Q: What are the starting sequences, and how does the design sit?

A: The target is a DNA transformation protein from Polymorphobacter, possibly just one domain: MTRPAMTDWLEEALAPLGQIKVGAMFGGFGVSLDGLAFGLVADDLLYLKCDDATEARFVAEGLAPFAYEKAGVMVAQNRRGRYRRAPDAAMDDAEVLREWAGLALAAARRVKRPAGPRRGPRSSLSRPW

The binder is an antibody Fv: VH: EVQLVQSGAEVKKPGESLKISCKGSGYTFTKYYIHWVRQAPGQRLEWMGSIFAGSGKPAYNQKFKDRFVFSLDTSVSTAYLQISSLKAEDTAVYYCARQRLLYLDYWGQGTTVTVSS VL: DIQMTQSPSSVSASVGDRVTITCSASQGIFGFLNWYQQKPGKAPKLLIYHTSSLQSGVPSRFSGSGSGTDFTLTISSLQPEDFATYYCQYVESDTGTFGGGTKLEIK

Predicted complex (target, then binder):
Amino acid sequence: MTRPAMTDWLEEALAPLGQIKVGAMFGGFGVSLDGLAFGLVADDLLYLKCDDATEARFVAEGLAPFAYEKAGVMVAQNRRGRYRRAPDAAMDDAEVLREWAGLALAAARRVKRPAGPRRGPRSSLSRPW
Amino acid sequence: EVQLVQSGAEVKKPGESLKISCKGSGYTFTKYYIHWVRQAPGQRLEWMGSIFAGSGKPAYNQKFKDRFVFSLDTSVSTAYLQISSLKAEDTAVYYCARQRLLYLDYWGQGTTVTVSS
Amino acid sequence: DIQMTQSPSSVSASVGDRVTITCSASQGIFGFLNWYQQKPGKAPKLLIYHTSSLQSGVPSRFSGSGSGTDFTLTISSLQPEDFATYYCQYVESDTGTFGGGTKLEIK
């Protein structure tokens, strides 16, 4: 199975953040850091996880949602959540990649936490598990 | 050239209201978050919350969800902090700051609010 | 919410000394720890972002390091103009808690 061409770049540029894994998944490749899934590679393009707290920043930069066709209808969300394009500059600039990955990791952590009856200071942020 | 300019100092009595402005210039205002930060005399910085200038969606620190309202007027690139039912403990300097992505790169000069009975 | 624990709360040092300030986050923040300097009567100023990146115009005697939850600001040779209070922070869309601050006094 052929890994994405960007795999070496992702592993090198994001190494300061933790252990990066790029693994095959349905329709592409998943990207995780220390077991926390935050990225998706499809058609040689990197997509980063976003949520209600971060998506506005992606939209403001014109970063398109990841979408795939299901039964003749484009679907912009999958079972791992919402994803949007990383900026093109992230493939040439490690600091840009790390900044946007930081937003994705924060979103991934929030989405992974149960939204149940928890309250108090920690309930305002998702905790990835 | 990025600047955040805040409205002038306020002296108020308990029970009154005020509205602090923070005008951004030198950048596309609607692409950034504006954060509000409070500092009582001799005290540490307290994060109050944020508002995305592109949508007007605020997020508040739980401590500040009553009496404190963030708003915007994007036609003049200005964020506002409104404080109602002022108390003596609201005496502080209030700062606005712009969020790049994961840090606050530019700060307003601060607005000193004195609430004296 | 992410809590930031900063120490020491104050330090007195002489010009030329090496000063170290620490900050601990209640959970991992992937190195997105920022440092601000605040002089009396002035707004805070960004010194260091993302653990170790110096903001434009910041003297090279300032440096940052750390990973995971534990971070350090170092001033390699203290100058008279470094008298200030220093704050660490993690910030993004809906959070921005500061550390308690470290007041640096120069003797």

Structures and binding outcomes here all come from computation, not measurement. Numbering runs sequentially along each chain. Binder residues carry HC or LC, for heavy or light chain, and unlabelled residues are the target's.

HC L101 and HC L102 of CDR-H3 rest on the helix spanning E99 to L103, while HC Y33 and HC F52 meet the stretch from A53 to A60. In CDR-L1, LC F30 and LC F32 cover a hydrophobic patch including L17, L33 and L36. Acidic CDR-L3 residues pair with R110.

Q: How does LC Q27K rate as an edit?

A: Very harmful, by prediction. The glutamine lies against R109, and with lysine no reliable pose emerges. Repulsion between positive charges is a likely cause.

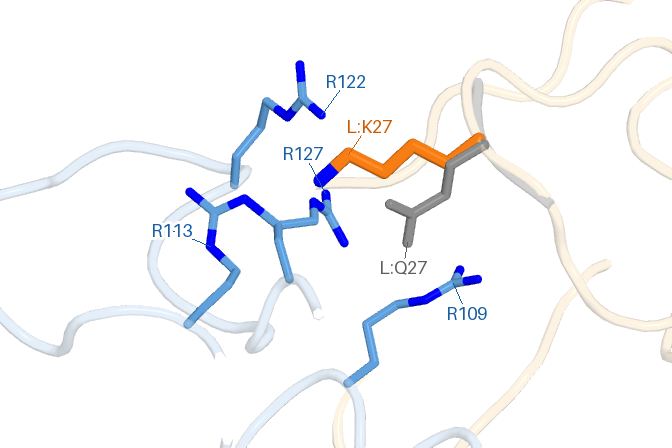
LC Q27K overlaid on the earlier pose near R109 and R113, with the old side chain gray, the new one orange and target residues blue. Dashes in these pictures mark polar contacts in a single prediction; the discussion ignores those that don't recur across predictions.

Q: Does LC S93P loosen the hold on the target?

A: No, the predicted hold is firmer, and this becomes the running best. Proline gives up serine's hydrogen bond to the A53 backbone but nestles against A53, T54 and L103, while LC E92 gains a salt bridge to R109. A rigid, nonpolar ring seems to suit this spot.

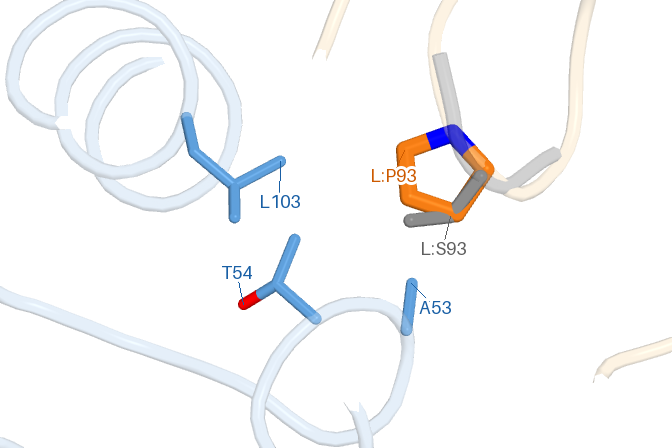
LC S93P with A53, T54 and L103.

Q: Can HC K31Y out-bind the running best?

A: No, it is predicted to fall far short. This CDR-H1 lysine forms a salt bridge with E61 and a backbone hydrogen bond to R57. Tyrosine only leans on A60, and HC Y103 also loses its hydrogen bond to E99. The charge pair probably matters.

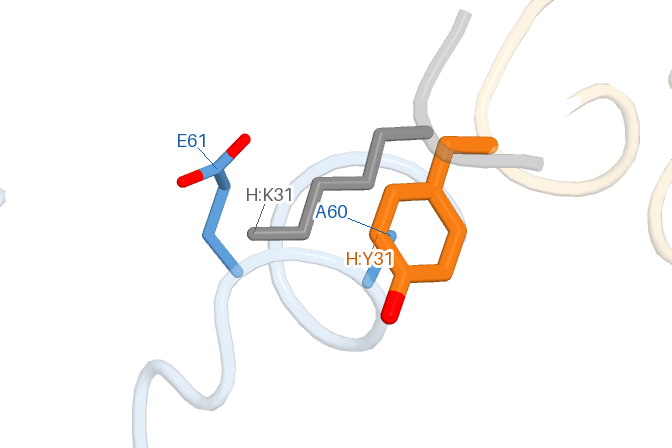
HC K31Y with A60 and E61.

Q: True or false: HC F52G would outperform the running best.

A: False, it is expected to do far worse. The CDR-H2 ring covers A56 and R57, whereas glycine makes no lasting contact, presumably leaving that surface bare.

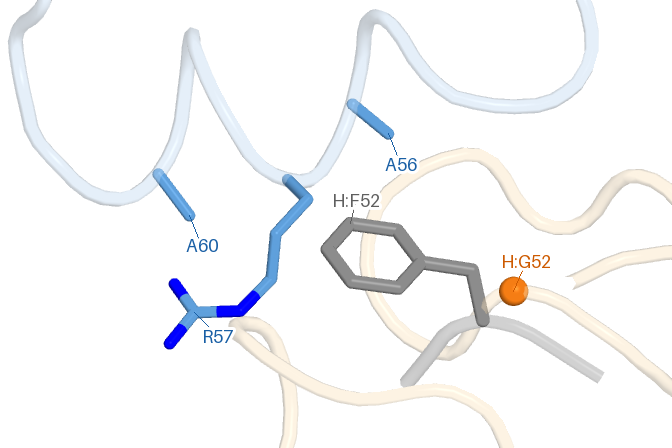
HC F52G with A56, R57 and A60.

Q: How does LC F30Y/P93D alter the interaction?

A: The modelled interaction is greatly diminished, with no dependable pose. A hydroxyl arrives where phenylalanine meets L33, L36 and L105, and a charge replaces the proline beside L103. Either could be costly in such nonpolar surroundings.

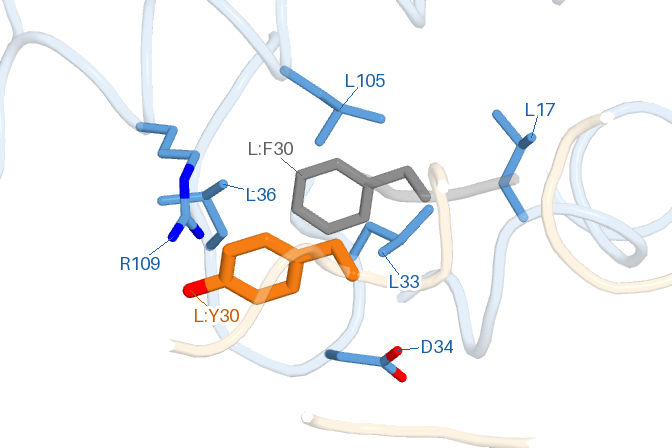
LC F30Y with L33, L36 and L105.

Q: How would you rate HC L102S/LC Y90L?

A: Very harmful, the prediction says, and the binder finds no convincing placement. Serine lacks the bulk with which leucine covers G102, and LC L90 cannot make tyrosine's hydrogen bond to R109. The two effects cannot be separated.

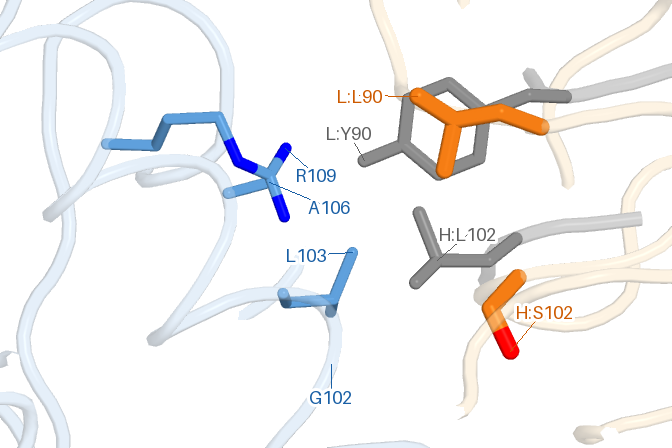
HC L102S/LC Y90L with G102, L103 and R109.

Q: Does HC Y33M/L101F weaken the hold?

A: Yes, the predicted hold is reduced. Methionine loses tyrosine's hydrogen bond to A53 and its contact with R57. Phenylalanine keeps E99 and W100 and reaches L103, but leaves R57, as do HC K31 and HC F52. That retreat from R57 may explain the decline.

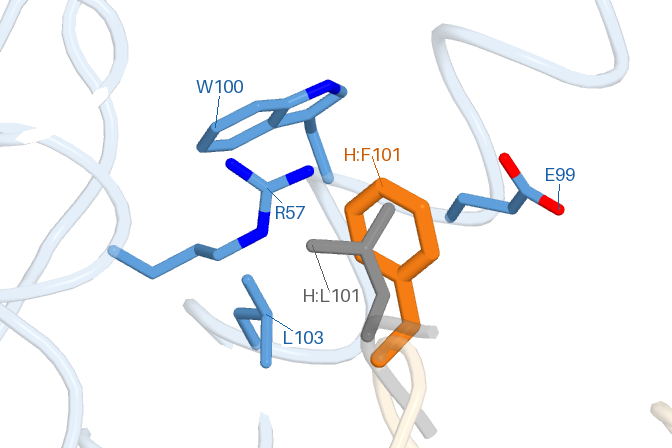
HC L101F with R57, E99, W100 and L103.

Q: Can HC F52Y/LC F30Y beat the running best?

A: No, it falls far short in the model. HC Y52 trades contact with R57 for a hydrogen bond to the A56 backbone, and LC Y30 touches the same three leucines as before. These contacts hardly explain so large a drop, though burying a hydroxyl might contribute.

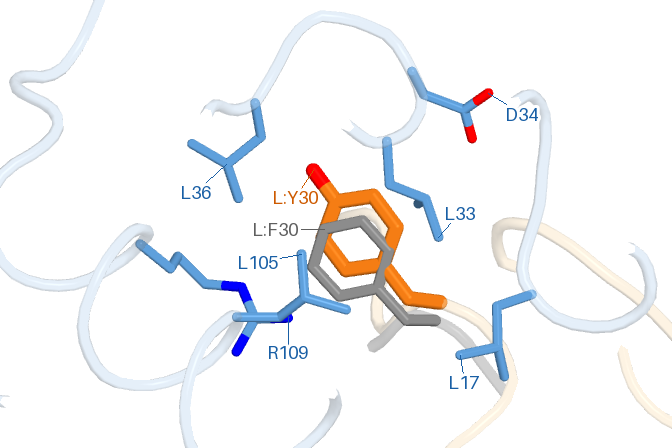
LC F30Y with L33, L36 and L105.

Q: True or false: HC L102Q/LC F30L would do better than the running best.

A: False, it is predicted to do far worse, and its pose is uncertain. Glutamine brings a polar group to G102, while leucine offers L33, L36 and L105 less surface than the ring does. Either may be responsible.

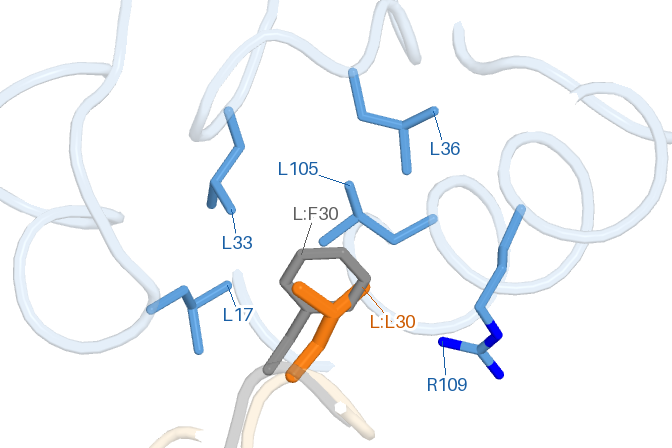
LC F30L overlaid on the earlier pose near L33, L36 and L105.

Q: What does LC E92H do to the interaction?

A: It sharply diminishes it, by prediction. Glutamate forms salt bridges with both R109 and R110. Histidine keeps A106, touches L103 and hydrogen-bonds to R110, but that apparently cannot replace a negative charge. HC Y103 also loses its bond to E99.

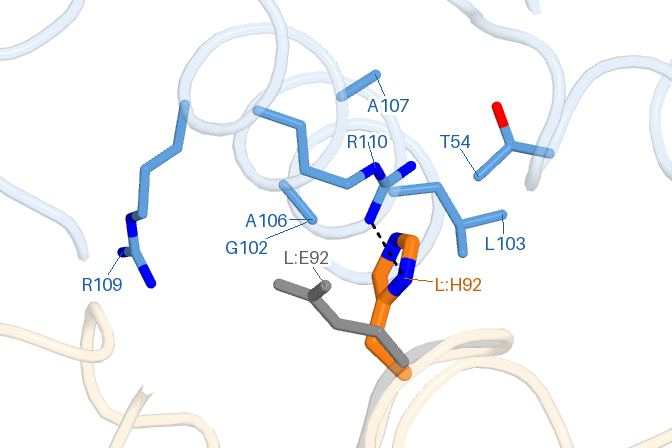
LC E92H with L103, A106, R109 and R110.

Q: How does HC Y33F/LC G31I rate?

A: Beneficial, by prediction, and it becomes the running best. HC F33 loses the hydrogen bond to A53 and only grazes A53 and R57, and LC F32 slips off R98. However, LC I31 reaches L17, where glycine made no steady contact. That added hydrophobic cover could explain the gain, though neither edit appears alone.

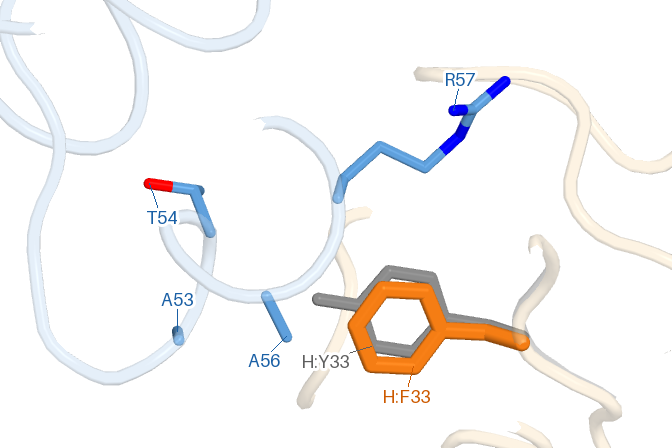
HC Y33F with A53 and R57.

Q: Does LC F30T/F32T reduce the hold?

A: Yes, the expected hold drops steeply, and no trustworthy pose remains. Between them, the rings cover L17, L33, L36, G102 and L105. Small, polar threonines probably cannot span that patch.

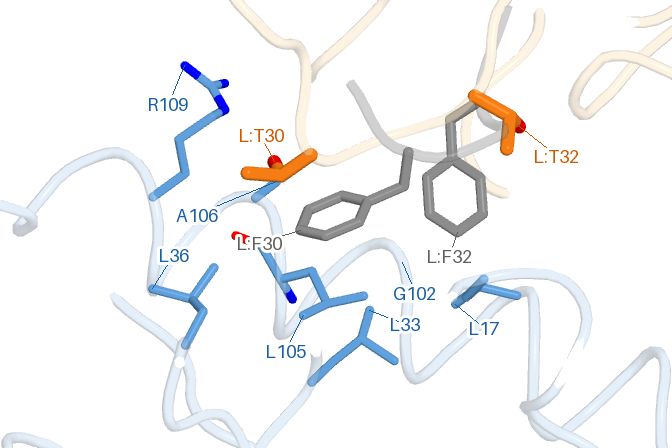
LC F30T/F32T overlaid on the earlier pose near L17, L33, L36, G102 and L105.

Q: Can HC L102K/LC F30Y out-bind the running best?

A: No, it is predicted to fall far behind, without a settled pose. Lysine brings charge to leucine's site on G102 and L103, and tyrosine again adds a hydroxyl among the target's leucines. Every variant with LC F30Y fares badly, but each carries another edit, so its share is unclear.

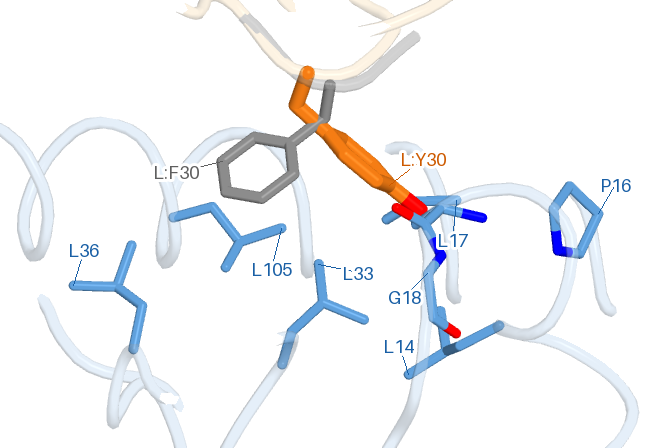
LC F30Y overlaid on the earlier pose near L17, L33, L36 and L105.

Q: True or false: LC F32N would outperform the running best.

A: False, it badly underperforms in the model. Phenylalanine spans L17 and G102, and with asparagine the placement becomes unreliable. As a lone edit, this suggests the position needs a large nonpolar side chain.

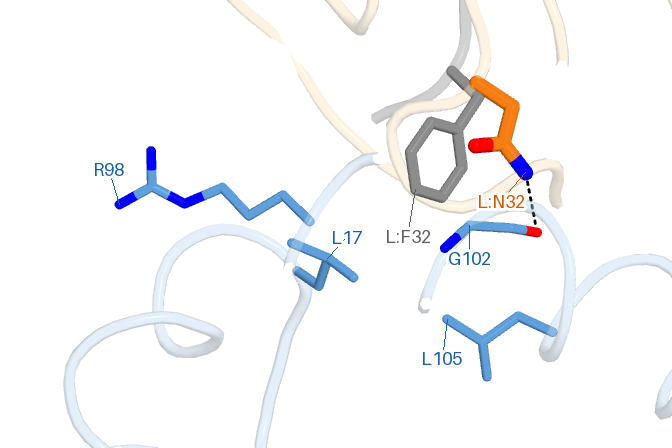
LC F32N with L17, R98 and G102.

Q: How does HC L102M/LC T95R change the interaction?

A: The predicted interaction is enhanced, making this the running best. Methionine keeps leucine's contacts with G102 and L103. Arginine replaces a threonine with no steady contact and sits near R110, a seemingly unfavorable pairing. New contacts join HC Y32 to R57 and LC D94 to A53, and LC F32 regains R98. The interface may settle more snugly, but neither edit can be credited alone.

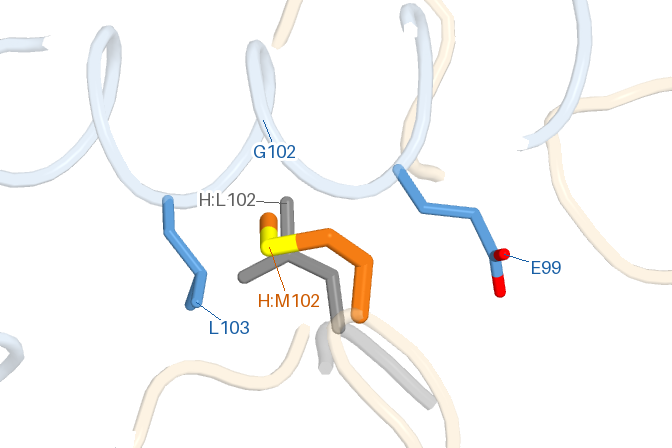
HC L102M with E99, G102 and L103.

Q: Which design is best overall?

A: The one carrying HC Y33F/L102M and LC G31I/S93P/T95R. It is predicted to bind far better than the start, and its modelled interface is confident: VH: EVQLVQSGAEVKKPGESLKISCKGSGYTFTKYFIHWVRQAPGQRLEWMGSIFAGSGKPAYNQKFKDRFVFSLDTSVSTAYLQISSLKAEDTAVYYCARQRLMYLDYWGQGTTVTVSS VL: DIQMTQSPSSVSASVGDRVTITCSASQGIFIFLNWYQQKPGKAPKLLIYHTSSLQSGVPSRFSGSGSGTDFTLTISSLQPEDFATYYCQYVEPDRGTFGGGTKLEIK

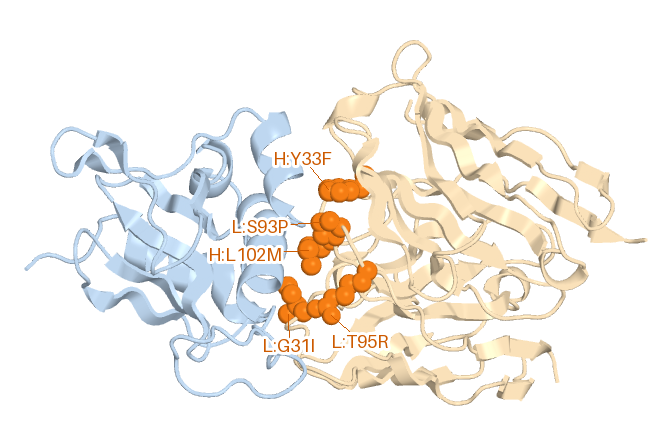
The whole final complex, with the target pale blue, the binder pale orange and side chains that differ from the start as orange spheres.

Q: What does this target want from a binder?

A: The predictions favor a hydrophobic center with matched charges around it. That means phenylalanines at LC 30 and LC 32 over the leucine patch, another at HC 52 on A56, and proline at LC 93. The best design also has LC I31 on P16 and L17, HC L101 on the E99 helix, and nonpolar HC M102 over G102 and L103, though these are never varied singly. At the edges, the predictions favor HC K31 facing E61 and LC E92 facing R110.

They disfavor shrinking those rings, breaking those salt bridges and placing lysine at LC 27 beside R109. Paired edits also caution against polar groups at LC 30 or HC 102.